Scientist: The target is a bacterial ABM domain-containing protein, with this sequence: MSKVSMVGKITCKDGQGDAMEAVFADMVAACKDESGLEIYSYHRGDNNTYWFFALMTNQEAMKGHGQNDAMKQAMAAFGSVMAAPPEMHVTTPVVANGFDC

The starting binder is an antibody Fv: VH: QVQLQQSGPRLVRPSQTLSLTCAISGDSVSSFLIDWNWIRQSPSRGLEWLGYTEYGAWGINDYAVSVKSRITVNPDTSRNQFTLQLNSVTPEDTALYYCARSRFLGPLDYWGQGTLVTVSS VL: QSALTQPASVSGSPGQSITISCTGTSSDVGYLGFVSWYQQHPDKAPKVLLYYVDIRASGVSSRFSGSKSGNTASLTISGLQAEDQADYHCSSYDVAGKIVFGGGTKLTVL

Predicted complex (target, then binder):
Amino acid sequence: MSKVSMVGKITCKDGQGDAMEAVFADMVAACKDESGLEIYSYHRGDNNTYWFFALMTNQEAMKGHGQNDAMKQAMAAFGSVMAAPPEMHVTTPVVANGFDC
Amino acid sequence: QVQLQQSGPRLVRPSQTLSLTCAISGDSVSSFLIDWNWIRQSPSRGLEWLGYTEYGAWGINDYAVSVKSRITVNPDTSRNQFTLQLNSVTPEDTALYYCARSRFLGPLDYWGQGTLVTVSS
Amino acid sequence: QSALTQPASVSGSPGQSITISCTGTSSDVGYLGFVSWYQQHPDKAPKVLLYYVDIRASGVSSRFSGSKSGNTASLTISGLQAEDQADYHCSSYDVAGKIVFGGGTKLTVL
Repeated sequence: MSKVSMVGKITCKDGQGDAMEAVFADMVAACKDESGLEIYSYHRGDNNTYWFFALMTNQEAMKGHGQNDAMKQAMAAFGSVMAAPPEMHVTTPVVANGFDC
Repeated sequence: QVQLQQSGPRLVRPSQTLSLTCAISGDSVSSFLIDWNWIRQSPSRGLEWLGYTEYGAWGINDYAVSVKSRITVNPDTSRNQFTLQLNSVTPEDTALYYCARSRFLGPLDYWGQGTLVTVSS
Repeated sequence: QSALTQPASVSGSPGQSITISCTGTSSDVGYLGFVSWYQQHPDKAPKVLLYYVDIRASGVSSRFSGSKSGNTASLTISGLQAEDQADYHCSSYDVAGKIVFGGGTKLTVL
């Protein structure tokens, strides 16, 4: 019954911000039909960083997201624009406005 | 800070199962999107990636095509370690075996000390 | 039979620059930017120098740099020093998400 979320940080190579944001757009588009993915957003931070939030209905939706072939294909372009491996954390929503925990 | 400590036998007979253990400190085998890898090295073949287990997020294992019919990599959350099992070994499996960590889409950033395994009668 | 091709050996004198090549295919080096380089001194485990073609790992000297063109990646070591004498290995992820290695290059500093 508990929803599952992920919070992460992606660091971009200098000067590759437009290319990185294009990769994010392709990734979000590749996931639009995932019924268990309720929120999926990427946010531009300082110093070539990007931050994301994903909200999944349950653990099974999270595993399905990781196995989405269209998402994997969209992620292939990361190798040319990332400056470091992504930092990602599985989290449990505790309180929120805008969605039900 | 992350350290990988290997253990296991140095001699295995042909047709038997090679079993190695990699103990983790400074991290958890259950860490989200961390791949726990096995690699081997021999003079004739160089470095050869064998496979990994990722337990914390997807529960995915993947293996090199050359060994996929004989290999299993398993996490052990109670002991914070992971294991290699390679079945039906031959002398061609003689090598220096390493465990190593990689973050999702990242390089092999921490390596164990290596275990030389000889497959011989 | 390594999946990626490296020269078996290279040599250089202190202060010089050398380049080690790593040639693969469009399904590995030529497809993804996940090329890494590892340094290995005798009787030691490999240590990551570079990843994502040209990003230096923490603590790695700016004398080490990387590049890629098509199916070939390159490691360049400038200002060569005696402690650079080691084996160097390249790796890449392939399109199936598996890791492939080069055969290794022995660098001798003369």

Where is the site?

Colleague: It spans helical target residues from Gln59 to Ser80, loop residues Lys13 and Met82 to Pro86, and strand residues Met6 and Glu87 to Val90. The prefixes H: and L: mark the binder's heavy and light chains, each numbered sequentially. Every structure and binding effect we discuss is computed, not measured.

Scientist: The first trial changes H: phenylalanine 32 to valine in CDR-H1, with H: leucine 105 to isoleucine and H: proline 107 to arginine in CDR-H3. Does it bind less or more avidly than the parent sequence?

Colleague: The starting binder has no reliable pose, so what its residues touch is unknown. The variant is predicted to bind less avidly. It also lacks a clear pose, and no single substitution can be blamed.

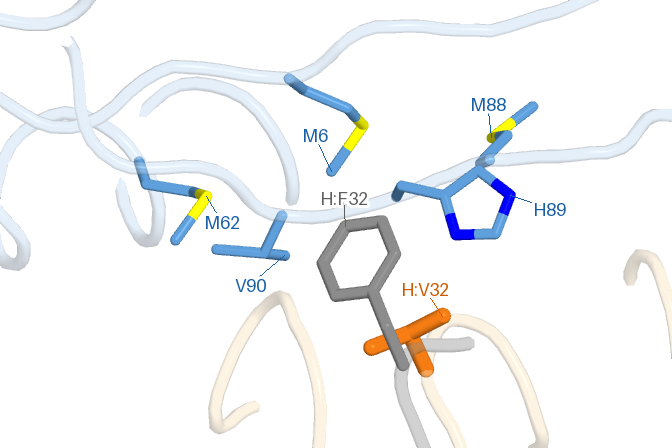
H: phenylalanine 32 (gray) to valine (orange), with target Met6, Met62, Met88, His89 and Val90 in blue. These views use one predicted model apiece and draw its polar contacts as dashes; only those that persist from model to model count as bonds in the text.

Scientist: Take H: arginine 103 to phenylalanine in CDR-H3, L: phenylalanine 34 to isoleucine in CDR-L1 and L: isoleucine 55 to aspartate in CDR-L2. Are they expected to increase affinity?

Colleague: No; a decrease is expected. Charge and shape change together, and no dependable contacts show which matters.

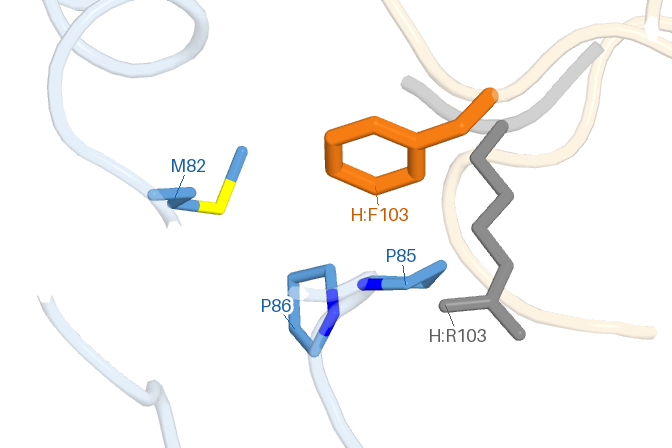
H: arginine 103 to phenylalanine, the old binder overlaid on the new pose, with target Met82, Pro85 and Pro86.

Scientist: Does L: isoleucine 55 to tyrosine, alone, strengthen or weaken the complex?

Colleague: It weakens the modelled complex. The ring may be too bulky, though the pose is too uncertain to confirm that.

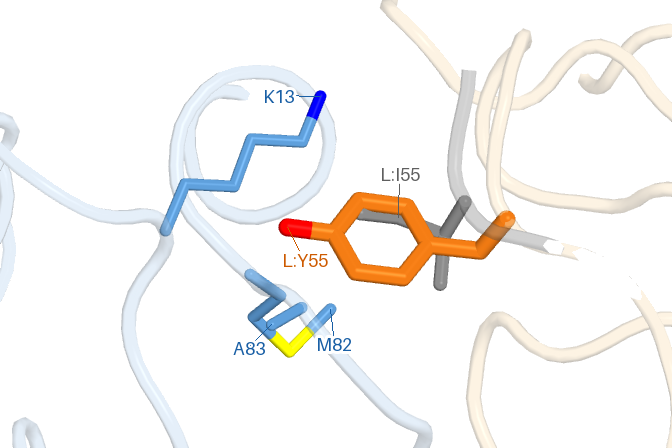
L: isoleucine 55 to tyrosine, with target Lys13, Met82 and Ala83.

Scientist: With H: leucine 33 to tryptophan, in CDR-H1, is binding less or more avid?

Colleague: About equally avid, by prediction. The larger side chain does not settle the binder's position and is not kept.

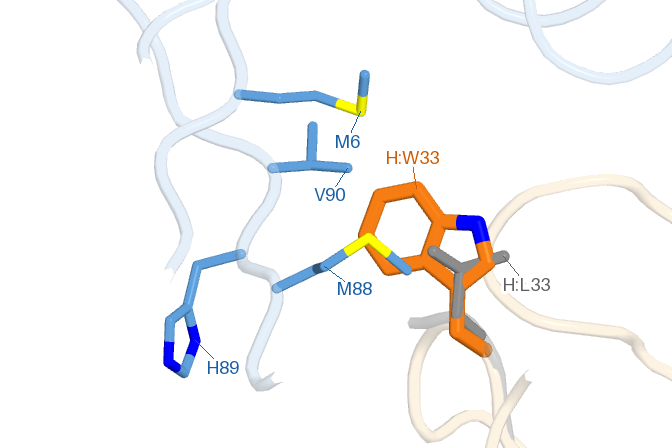
H: leucine 33 to tryptophan, with target Met6, Met88, His89 and Val90.

Scientist: Is L: glycine 33 to aspartate, in CDR-L1, expected to increase affinity?

Colleague: No; a decrease is expected. Contacts remain unknown, but glycine allows unusual backbone shapes, which this loop may need.

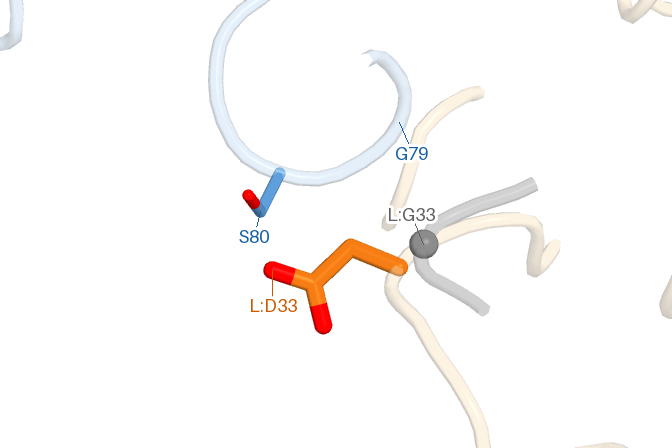
L: glycine 33 to aspartate, with target Gly79 and Ser80.

Scientist: Does H: tryptophan 58 to aspartate, in CDR-H2, strengthen or weaken the complex?

Colleague: It is predicted to weaken it. Trading a broad ring for a small acid plausibly costs nonpolar packing, although neither version can be placed reliably.

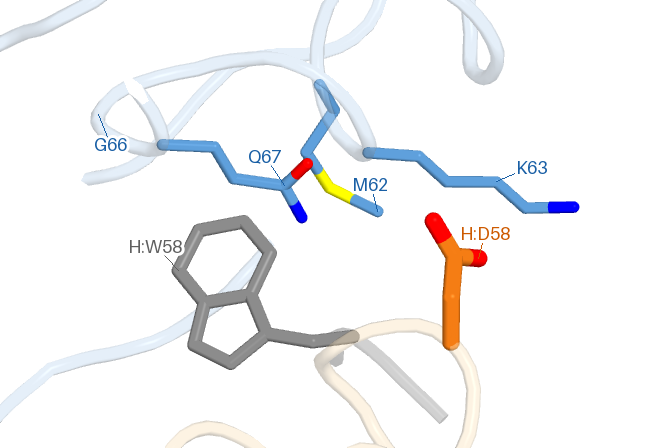
H: tryptophan 58 to aspartate, with target Met62, Lys63, Gly66 and Gln67.

Scientist: Consider H: alanine 57 to tyrosine in CDR-H2, H: glycine 106 to leucine in CDR-H3 and L: isoleucine 55 to tryptophan. Does that variant bind less or more avidly?

Colleague: Less avidly, the prediction says. All three add bulk, but their effects cannot be separated, and the pose stays unresolved.

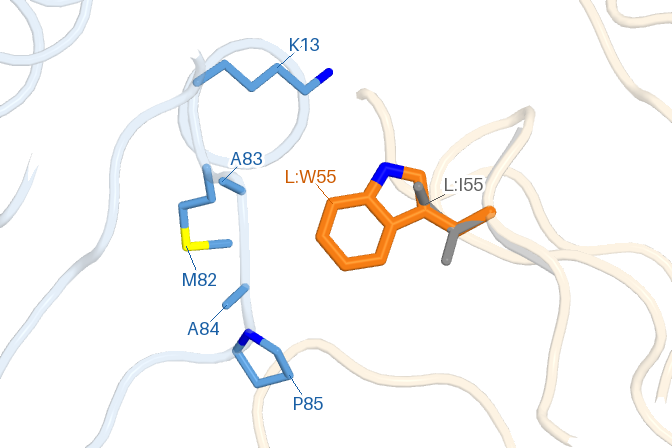
L: isoleucine 55 to tryptophan, the old binder overlaid on the new pose, with target Lys13 and Met82 to Pro85.

Scientist: Should H: phenylalanine 104 to methionine, in CDR-H3, increase affinity?

Colleague: No; essentially no change is expected, so the parent sequence stays. No contacts can be assigned, but one sizeable nonpolar side chain may stand in for another.

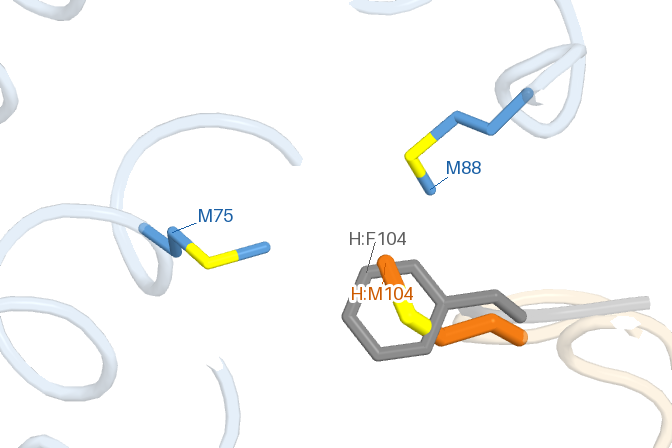
H: phenylalanine 104 to methionine, with target Met75 and Met88.

Scientist: Do H: phenylalanine 104 to glutamate, H: proline 107 to alanine and L: glycine 33 to glutamine together strengthen or weaken the complex?

Colleague: They weaken it, as computed. They add a charge and may reshape two loops, but there is no trustworthy structure to explain the loss.

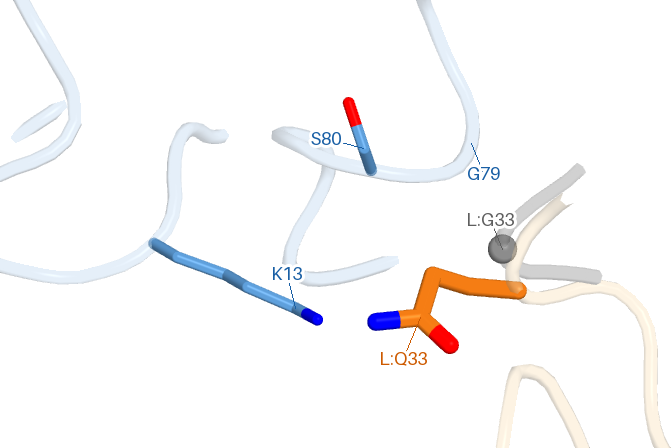
L: glycine 33 to glutamine, with target Lys13, Gly79 and Ser80.

Scientist: And does H: phenylalanine 104 to glutamate alone make binding less or more avid?

Colleague: Less avid, by prediction, again without a firm pose. Since methionine is tolerated, this position probably prefers nonpolar character to a negative charge.

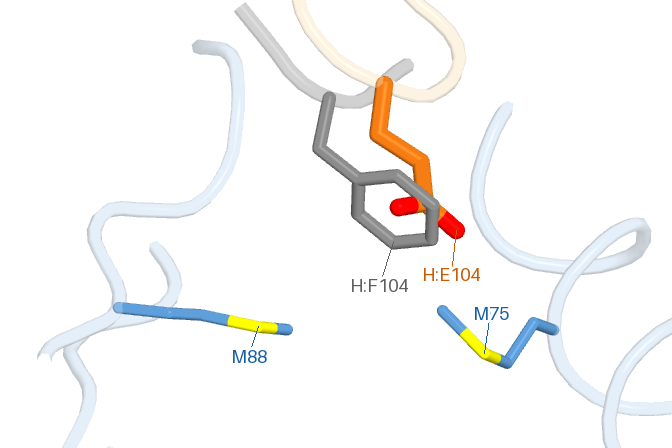
H: phenylalanine 104 to glutamate, with target Met75 and Met88.

Scientist: Is H: leucine 105 to tryptophan expected to increase affinity?

Colleague: No; a decrease is expected. Both are hydrophobic, so size or shape may be the difficulty, though the contacts are undetermined.

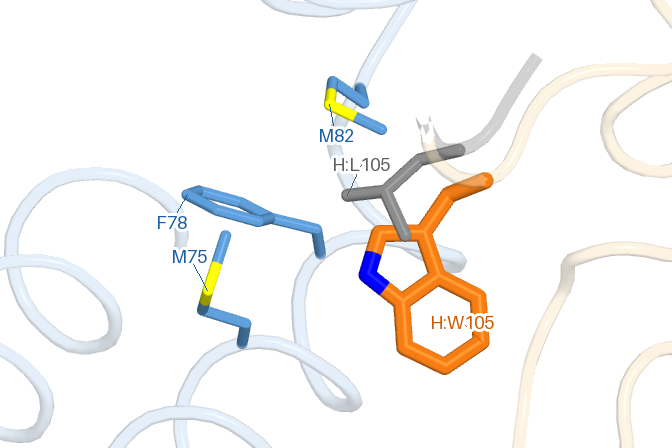
H: leucine 105 to tryptophan, with target Met75, Phe78 and Met82.

Scientist: Does H: phenylalanine 32 to aspartate strengthen or weaken the complex?

Colleague: The phenylalanine's contacts are unknown. The substitution is predicted to strengthen the complex greatly, and this variant becomes the parent sequence. The binder now has a well-defined pose, with H:Asp32 against target Val90. Perhaps a small polar residue suits a partly exposed spot where a ring obstructs docking; that contact alone does not explain so large a gain.

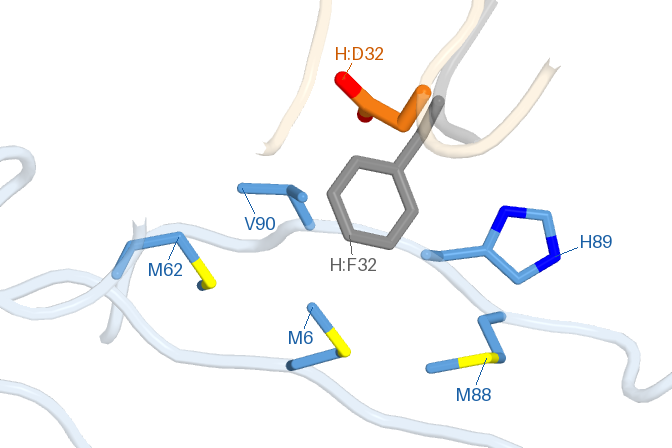
H: phenylalanine 32 to aspartate, with target Met6, Met62, Met88, His89 and Val90.

Scientist: In this parent sequence, H:Leu33 rests on target Met6 and Met88. With H: leucine 33 to phenylalanine, is binding less or more avid?

Colleague: Far more avid, by prediction, and the substitution is carried forward. H:Phe33 keeps those contacts and also reaches target His89 and Val90, so its flat ring probably covers the strand surface more fully. Tryptophan's lack of effect here could reflect its greater size, or its pairing with H:Phe32.

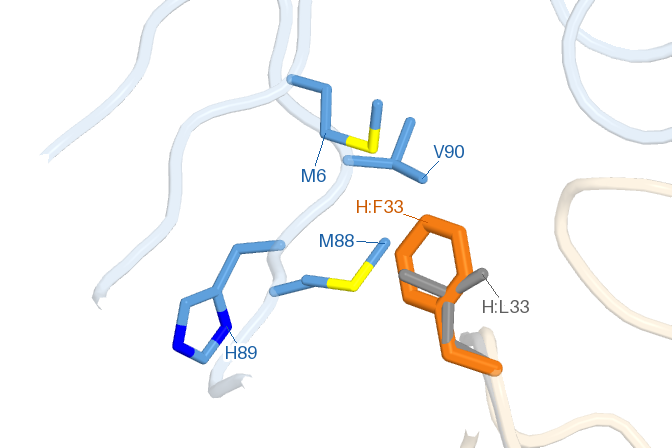
H: leucine 33 to phenylalanine, with target Met6, Met88, His89 and Val90.

Scientist: H:Asp32 touches target Val90. Is H: aspartate 32 to tryptophan expected to increase affinity?

Colleague: No; a decrease is expected, so aspartate stays. Tryptophan touches target His89 as well as Val90, but the backbone hydrogen bond from H:Ala57 to target Gln59 disappears. A large ring here may shift the binder, which would also fit phenylalanine's poor showing.

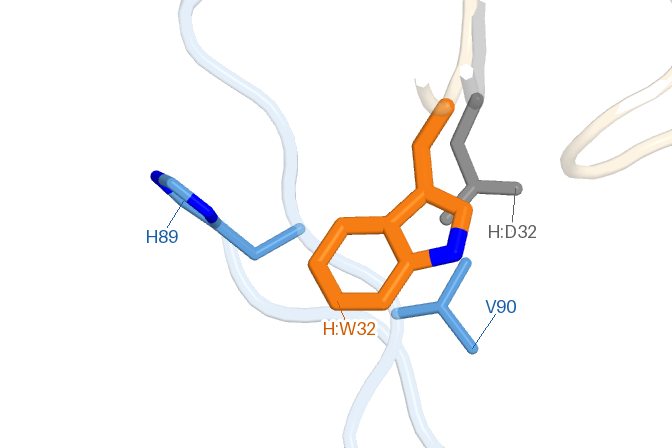
H: aspartate 32 to tryptophan, with target His89 and Val90.

Scientist: Now take H: glycine 59 to aspartate in CDR-H2, L: isoleucine 55 to valine, and L: alanine 96 to lysine in CDR-L3. Do they strengthen or weaken the complex?

Colleague: Beforehand, H:Gly59 grazes target Gln67, L:Ile55 lies against target Lys13 and Ala83, and L:Ala96 has no consistent partner. Together the substitutions strengthen the modelled complex, and all are kept.

H:Asp59 makes a backbone hydrogen bond to target Lys63, L:Val55 retains only target Ala83, and L:Lys96 brushes target Lys72. Elsewhere, H:Ile60 gains contact with target Lys63, and H:Leu105 with target Met75. The binder may sit more snugly on the helices, but no single substitution can take the credit.

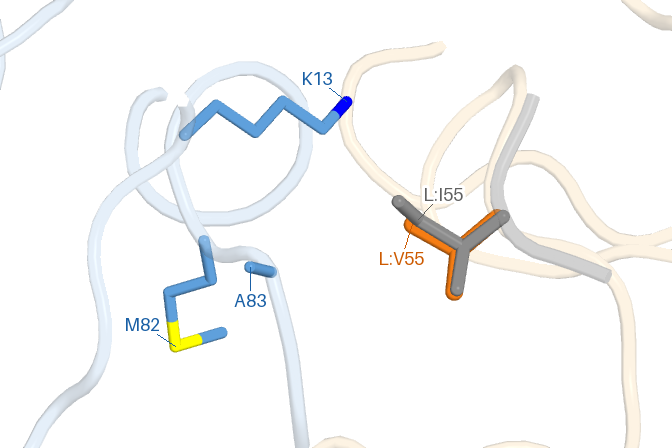
L: isoleucine 55 to valine, with target Lys13, Met82 and Ala83.

Scientist: Which design ranks highest overall?

Colleague: That one, carrying H:Asp32, H:Phe33, H:Asp59, L:Val55 and L:Lys96. Its interface is confidently modelled, and its predicted binding is far better than the starting design's. Its sequence is: VH: QVQLQQSGPRLVRPSQTLSLTCAISGDSVSSDFIDWNWIRQSPSRGLEWLGYTEYGAWDINDYAVSVKSRITVNPDTSRNQFTLQLNSVTPEDTALYYCARSRFLGPLDYWGQGTLVTVSS VL: QSALTQPASVSGSPGQSITISCTGTSSDVGYLGFVSWYQQHPDKAPKVLLYYVDVRASGVSSRFSGSKSGNTASLTISGLQAEDQADYHCSSYDVKGKIVFGGGTKLTVL

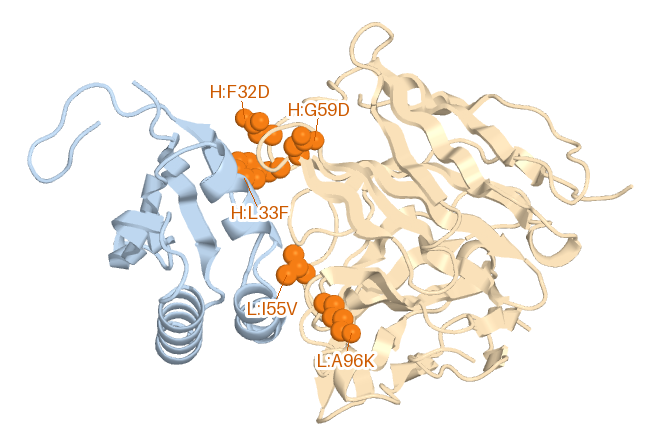
The whole final complex, with the target pale blue, the binder pale orange and side chains that differ from the start as orange spheres.

Scientist: What does this target want from a binder?

Colleague: The predictions favor nonpolar side chains over its methionine-rich surface. H:Phe33 and H:Trp58 share target Met62 and Met88, while H:Phe104, H:Leu105 and L:Phe34 gather around target Met75. H:Ile60 lies along target Lys63, Gly66 and Gln67, and H:Arg103, L:Tyr51 and L:Tyr52 meet target Pro85.

Polar links complete the modelled interface. L:Asp54 forms a salt bridge with target Lys13, and hydrogen bonds involving backbone join H:Ala57, H:Asp59, H:Arg103, L:Gly33 and L:Tyr52 to target Gln59, Lys63, Pro86, Ser80 and Lys13, respectively.

The clearest predicted preference is for a small polar aspartate at H:32 beside an aromatic phenylalanine at H:33. The predictions disfavor large rings at H:32 and, with less structural support, acids at H:58, H:104 or L:33, tryptophan at H:105 and tyrosine at L:55.